# Side-chain replacements in a minibinder against arsenate reductase

The target was arsenate reductase from Pseudomonadota.

Target sequence: MSLVIYHNPRCSKSRATLALLQEKGHTPQVIEYLKEPLENSTILELARKLGVPVADMIRKTETPYQALGLASADESTLTCAICENPILLQRPIVATDKRAVIGRPPENVLSII

Starting binder sequence: QSALERIREGIEKLAKNPEIKALLMRVLDELIASGKYSDGEIAREMMRAMHDNGIAYAEGMEDFSDLLSDVILEEEQ

All structures were computed rather than measured, so every effect on binding is a prediction.

1. Lys21Ala, Glu62Asp and Ser65Asp together gave a predicted binder far poorer than the starting design. In binder helix 4, Glu62 had rested against target Arg10 and formed a salt bridge and a backbone hydrogen bond with target Arg91. Binder Ser65 had only grazed target Arg59, Glu62 and Arg91, while Lys21, in binder helix 2, had made no lasting contact. The variant could not be placed reliably, and no single replacement could be blamed.

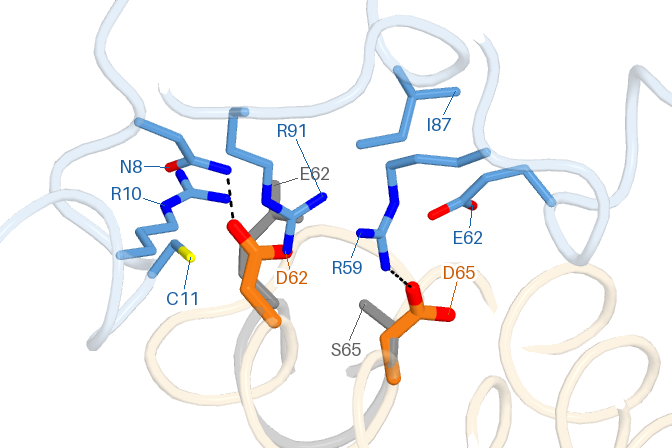
Glu62Asp and Ser65Asp near target Arg10, Arg59, Glu62 and Arg91, with old side chains in gray, new ones in orange and target residues in blue. These views use one predicted model apiece and draw its polar contacts as dashes; the discussion ignores those that don't recur across predictions.

2. Under Asp63Ala, predicted affinity for the target fell steeply. Asp63, in binder helix 4, had sat against target Ser12 and hydrogen-bonded to both its side chain and its backbone. The methyl group of alanine cannot accept hydrogen bonds, which probably explained why no dependable binding position emerged.

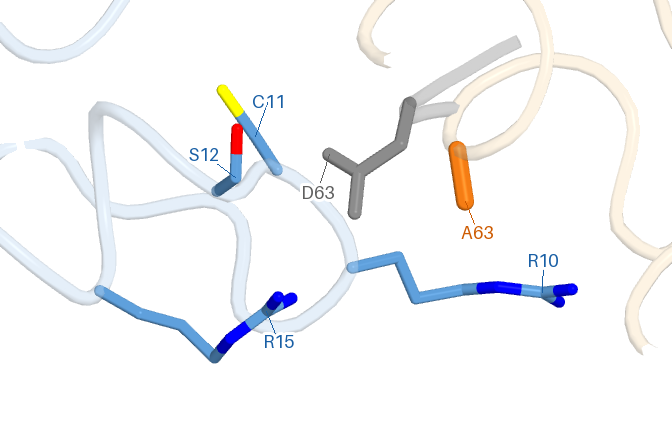
Asp63Ala beside target Arg10, Cys11, Ser12 and Arg15.

3. Had Ser69Gln been adopted, the target was expected to be held far more weakly. Ser69, further along binder helix 4, had lain against target Thr61 and hydrogen-bonded to it. Glutamine is also polar, but its greater reach may have suited this close approach poorly, and the arrangement of the complex became uncertain.

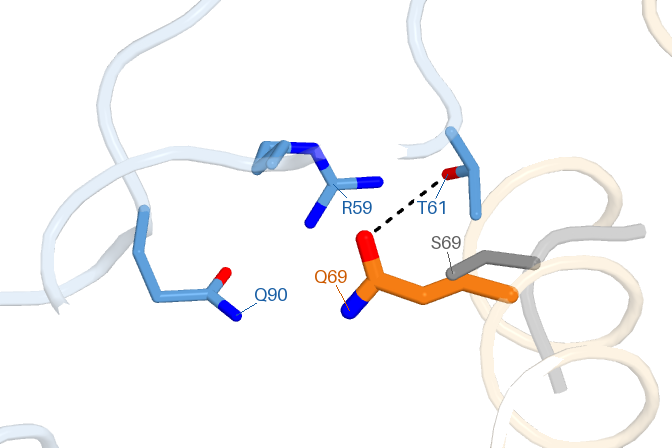
Ser69Gln beside target Arg59, Thr61 and Gln90.

4. With His51Trp, the binder was predicted to bind the target more tightly. His51, in binder helix 3, had touched only target Thr63, whereas tryptophan kept that contact and extended to target Pro64 and Ile87. The larger indole ring plausibly buried more of this mostly nonpolar patch. The replacement was carried forward in the best design so far.

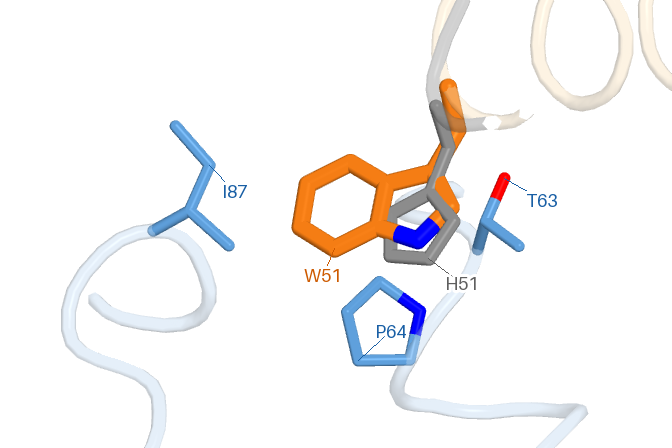
His51Trp beside target Thr63, Pro64 and Ile87.

5. With the best design so far as the baseline, Ser69Tyr greatly lowered computed affinity. The binder serine had been hydrogen-bonded to target Thr61, but the tyrosine variant had no well-defined position on the target. Tyrosine carries its hydroxyl at the far end of a bulky ring, so it probably could not reproduce the serine's geometry.

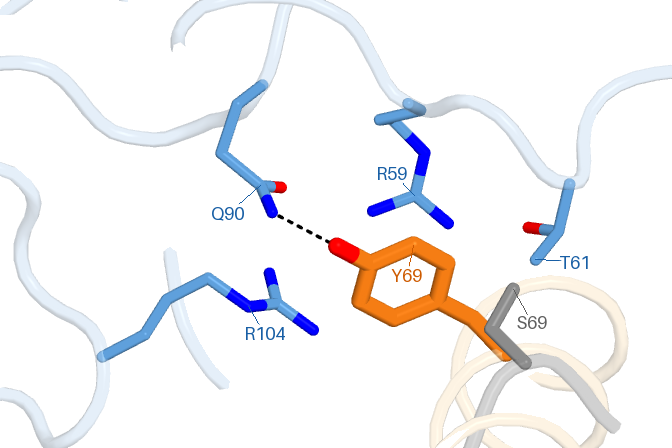
Ser69Tyr with target Arg59, Thr61, Gln90 and Arg104.

6. Ser69Asp was evaluated for its effect on binding, and the prediction was strongly unfavorable. Like the serine before it, binder Asp69 lay against target Thr61 and hydrogen-bonded to it, so the contacts did not explain the loss. One possibility was the cost of stripping water from a carboxylate that gained no salt bridge in return.

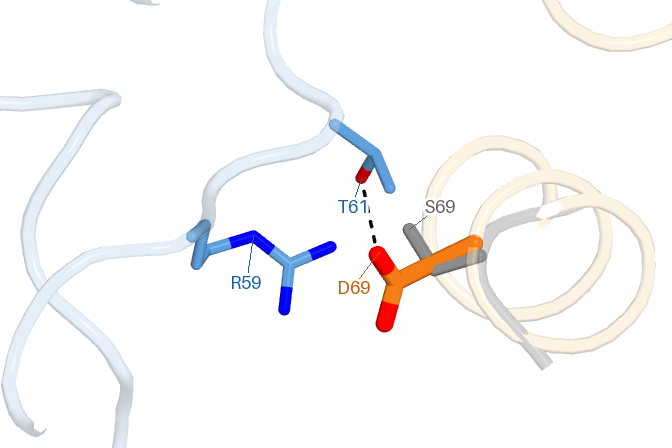
Ser69Asp beside target Arg59 and Thr61.

7. Glu62Asp, Ser69Asp and Leu73Glu, all in binder helix 4, gave a better predicted binder than the best design so far. Binder Asp62 kept the glutamate's hydrogen bond to target Asn8, its contact with Arg10 and its backbone hydrogen bond to Arg91. Its salt bridge, however, moved from target Arg91 to Arg10, and it also touched Cys11. Binder Asp69 preserved the contacts with target Thr61 and this time paired with target Arg59, to which binder Ser65 gained a hydrogen bond. Binder Glu73 gave up the leucine's contact with target Thr61 and found no stable partner. The acidic groups may have been better matched to this arginine-rich surface, but the gain could not be assigned to one replacement. All three were carried forward.

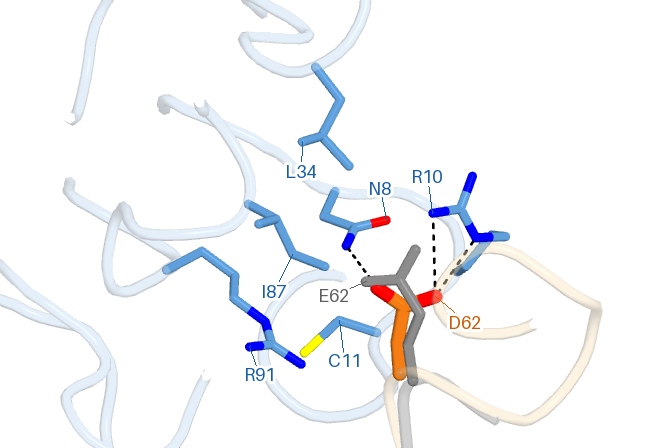
Glu62Asp among target Asn8, Arg10, Cys11 and Arg91.

8. Under Ser65Thr, modelled affinity dropped sharply. The hydrogen bond from binder Ser65 to target Arg59 disappeared, and threonine merely brushed target Arg59 and Glu62. Binder Met47 also lost its contact with target Glu62, although binder Asp62 gained a salt bridge to target Arg91. The added methyl group may have kept the hydroxyl from pointing toward its partner.

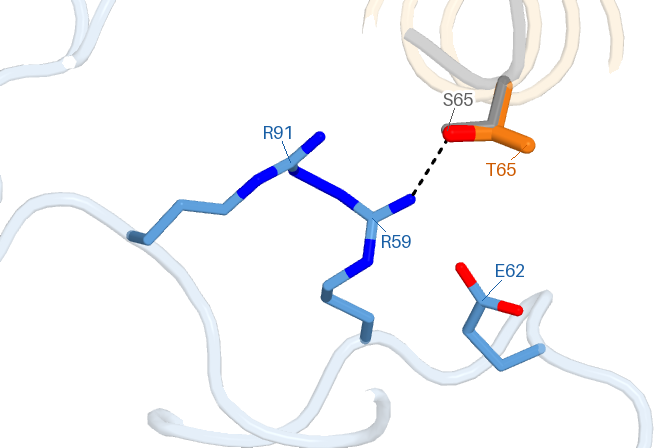
Ser65Thr near target Arg59, Glu62 and Arg91.

9. Had Met47Lys, Trp51Arg and Ser65Asp been adopted, the predicted hold on the target would have been far weaker. In binder helix 3, Met47 had covered target Thr61 and Glu62, and Trp51 had covered target Thr63, Pro64 and Ile87, while binder Ser65 had bonded to target Arg59. No credible complex was obtained. Putting charges in place of two nonpolar packing residues was a plausible cause, although the three effects could not be separated.

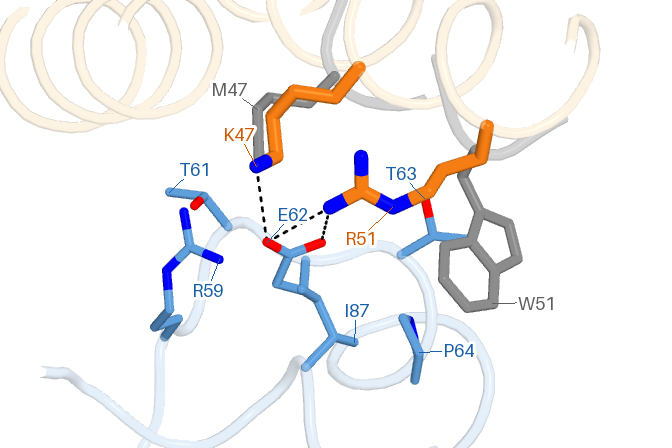
Trp51Arg and Met47Lys near target Thr61, Glu62, Thr63, Pro64 and Ile87.

10. With Arg48Val, the binder was predicted to bind much more loosely. In the best design so far, this helix 3 arginine only skimmed target Thr63, and valine did the same, so the contacts left the result unexplained. Arginine had reached target Gln66 in the starting design, and losing that reach may have mattered, as may the weaker preference of valine for helices.

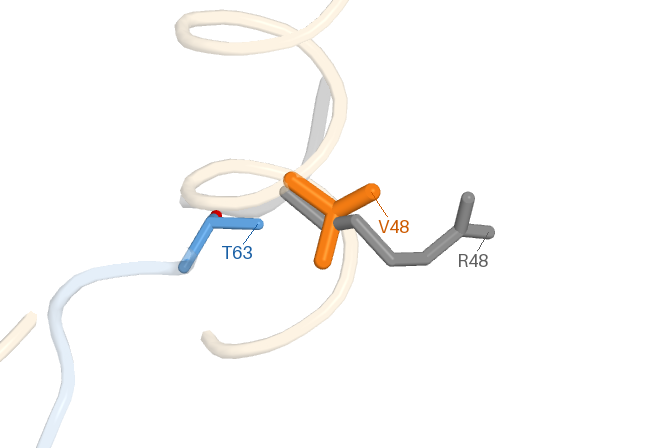
Arg48Val beside target Thr63.

11. Relative to the best design so far, Asp63Thr lowered predicted affinity by a wide margin. Binder Asp63 had hydrogen-bonded to the backbone and side chain of target Ser12, and with threonine the binder's placement became unreliable. Taken with the alanine result, this suggested that the site needed the carboxylate, for which a small neutral side chain was no substitute even when polar.

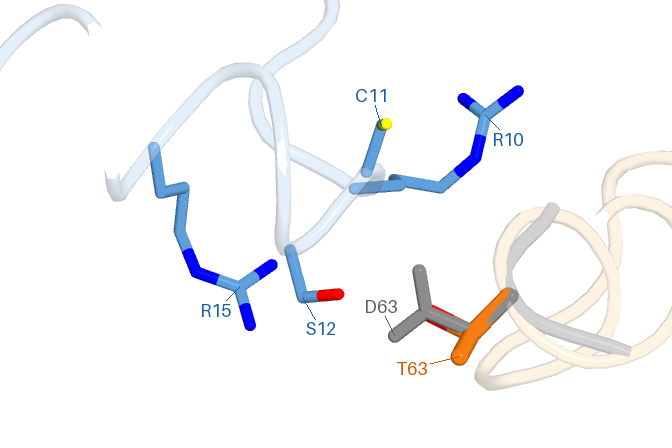
Asp63Thr, laid onto the earlier design's pose, near target Arg10, Cys11, Ser12 and Arg15.

12. Tyr57Gln was assessed, and its computed effect on binding was strongly unfavorable. Tyr57, in a binder loop, had lain against target Leu34 and Ile87. Glutamine retained the backbone hydrogen bond to target Arg10 but lost this nonpolar packing, and a new salt bridge between binder Asp62 and target Arg91 did not compensate. The value of the position therefore seemed to lie largely in the aromatic ring.

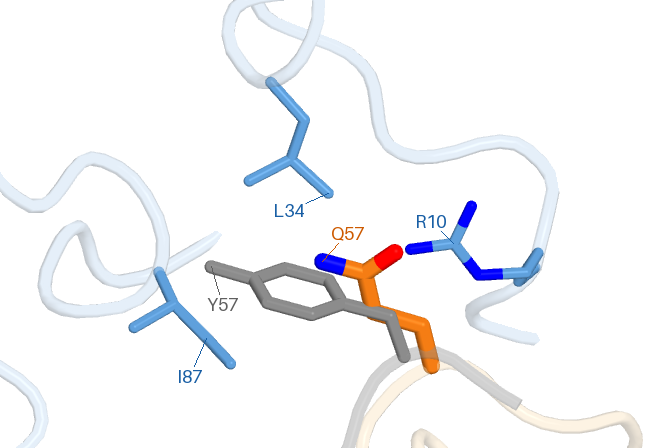
Tyr57Gln beside target Arg10, Leu34 and Ile87.

13. Asp69Ser, which restored the original residue, gave a better predicted binder than the best design so far and was carried forward. Serine gave up the salt bridge to target Arg59 but kept the hydrogen bond and packing with target Thr61, and binder Met47 regained a backbone hydrogen bond to target Thr63. The small neutral residue may have let the binder sit more snugly. Serine had now outperformed aspartate in two backgrounds, implying that the gain in design 7 came from Glu62Asp, Leu73Glu or both.

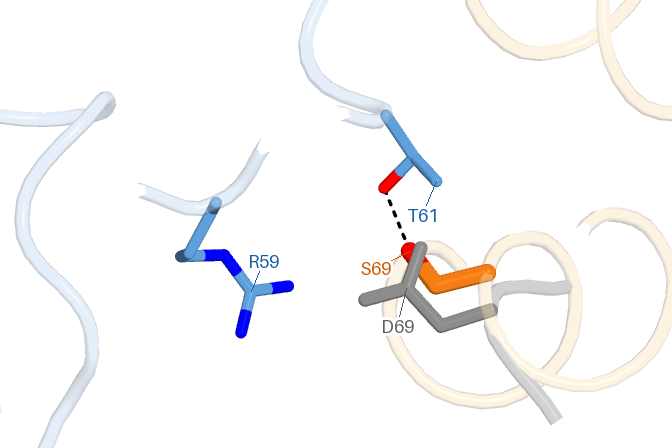
Asp69Ser beside target Arg59 and Thr61.

14. Under Met47Arg, Tyr57Ile and Asp63Tyr, expected affinity fell a long way. Binder Met47 had engaged target Thr61, Glu62 and Thr63, binder Tyr57 had engaged target Arg10, Leu34 and Ile87, and binder Asp63 had bonded to target Ser12. The variant had no trustworthy binding position. Removing Asp63 might have sufficed, given the earlier replacements there, but this design did not isolate it.

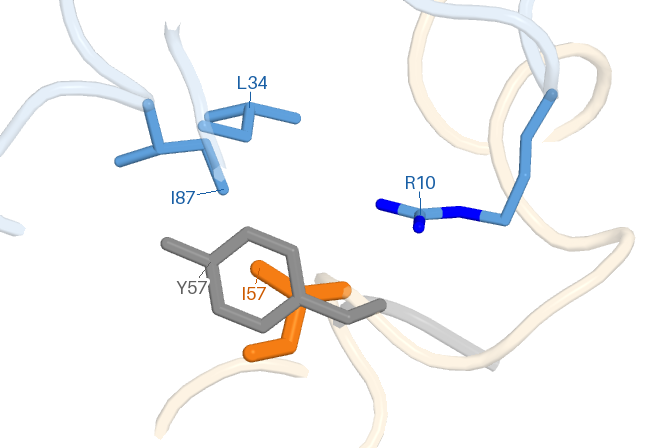
Tyr57Ile, laid onto the earlier design's pose, beside target Arg10, Leu34 and Ile87.

15. Had Ser65Glu been adopted, the target was predicted to be held far more weakly. In place of the serine's hydrogen bond to target Arg59, the binder glutamate brought a negative charge close to target Glu62. Binder Met47 lost its contact with that same residue, and target Arg10 lost its packing with binder Tyr57 and its salt bridge with binder Asp62, which paired with target Arg91 instead. Repulsion and added bulk may thus have disturbed the wider interface.

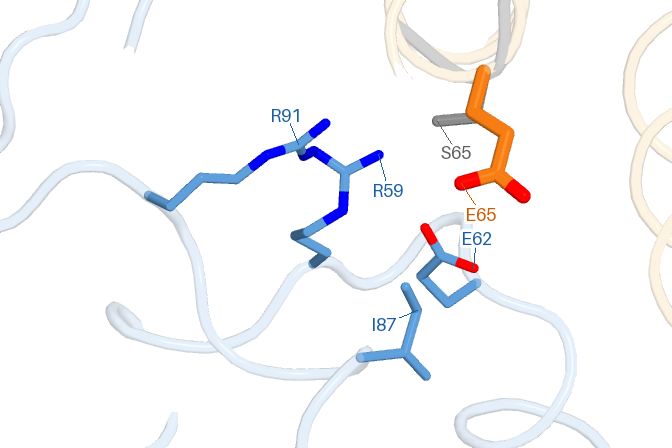
Ser65Glu near target Arg59, Glu62, Ile87 and Arg91.

16. With Ile72Asn, modelled binding was much looser. Both side chains at this position in binder helix 4 lay against target Thr61, but the backbone hydrogen bond between binder Met47 and target Thr63 was lost. A polar amide may have packed less well than isoleucine, although the modest change in contacts only partly explained so large a loss.

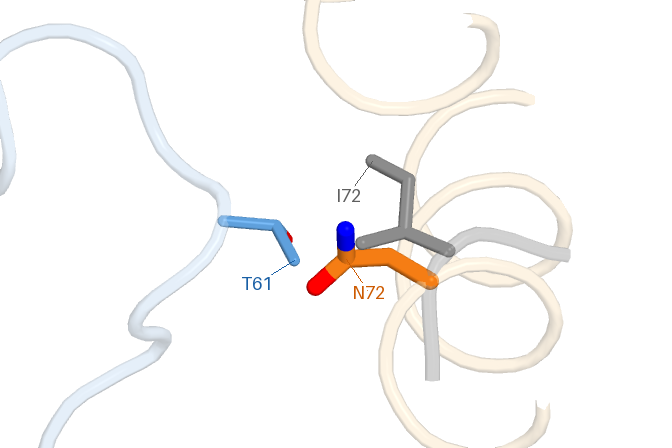
Ile72Asn beside target Thr61.

17. Against the best design so far, Met47Tyr, Tyr57Ala and Asp62Ser greatly reduced predicted affinity. Binder Met47 had fitted against target Thr61 and Glu62, binder Tyr57 had covered target Arg10, Leu34 and Ile87, and binder Asp62 had bonded to target Asn8, Arg10 and Arg91. The new complex was too uncertain to interpret. The lost ring, the lost charge and the extra bulk at position 47 could each have contributed.

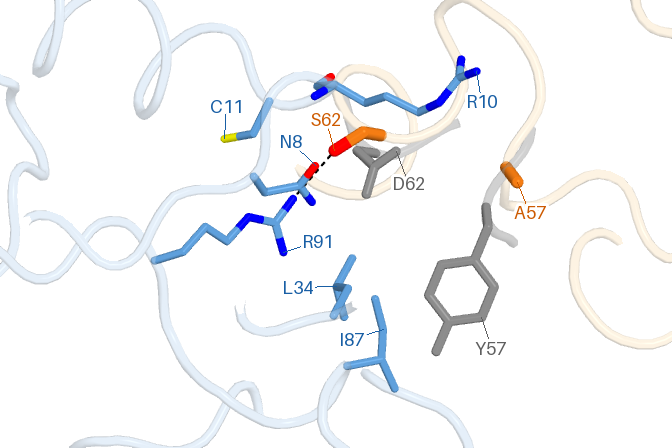
Asp62Ser and Tyr57Ala among target Asn8, Arg10, Leu34, Ile87 and Arg91.

18. Trp51Leu was evaluated, and the predicted effect was strongly unfavorable. Binder Leu51 touched target Thr63 but no longer reached Pro64 or Ile87. Hydrogen bonds from the backbone of binder Met47 to target Thr63, and from binder Arg48 to target Gln66, were also lost. Since histidine had likewise reached only Thr63, the patch appeared to reward the breadth of tryptophan more than nonpolar character alone.

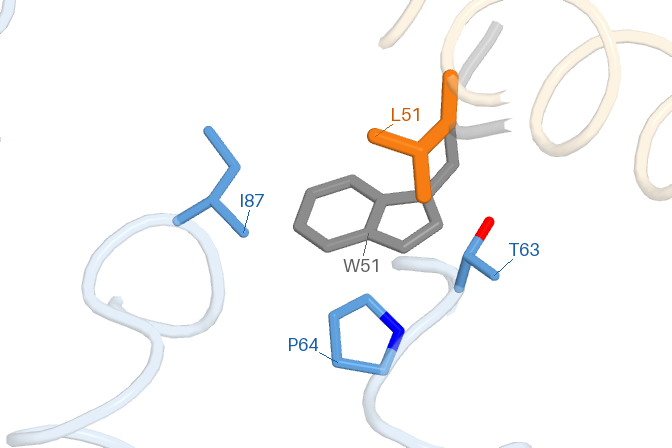
Trp51Leu beside target Thr63, Pro64 and Ile87.

19. Asp66Gln gave a far poorer predicted binder than the best design so far. Asp66, in binder helix 4, had formed salt bridges with target Arg59, Arg91 and Arg104, and the glutamine variant could not be positioned with any certainty. A longer, neutral amide presumably could not balance this cluster of positive charge.

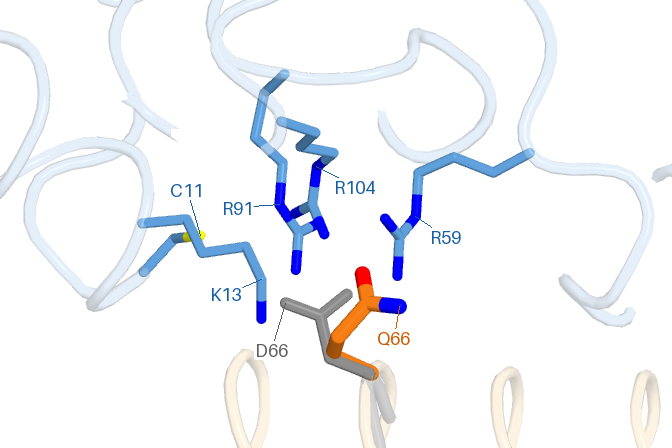
Asp66Gln, laid onto the earlier design's pose, near target Lys13, Arg59, Arg91 and Arg104.

The best design overall was design 13, which carried His51Trp, Glu62Asp and Leu73Glu. It was predicted to bind far better than the starting design, and its interface was modelled with confidence.

Final binder sequence: QSALERIREGIEKLAKNPEIKALLMRVLDELIASGKYSDGEIAREMMRAMWDNGIAYAEGMDDFSDLLSDVIEEEEQ

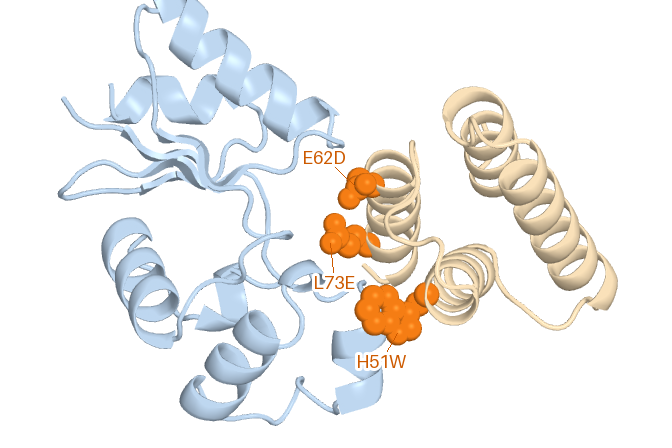
The whole final complex, with the target in pale blue, the binder in pale orange and the side chains that differ from the start as orange spheres.

The predictions favored a binder that presented short acidic side chains from helix 4: Asp66 to target Arg59, Arg91 and Arg104, and Asp63 to target Ser12. Binder Asp62 suited target Asn8 and Arg10, although its benefit was never separated from that of binder Glu73. Beside these acids they favored small neutral serines, at binder position 65 facing target Arg59 and at 69 facing target Thr61.

Around this polar center, the predictions favored broad aromatic rings, with binder Trp51 on target Thr63, Pro64 and Ile87, and binder Tyr57 on target Arg10, Leu34 and Ile87. They also favored keeping the binder's nonpolar Ile72 against target Thr61 and its long Arg48 near target Gln66. Binder Met47 lay along target Thr61 to Thr63 but was never replaced alone. The changes to avoid, on this computed evidence, were removing the carboxylate at binder position 63 or 66, placing larger or acidic residues at 65 or 69, shrinking the aromatic side chains at 51 or 57, and making position 72 polar.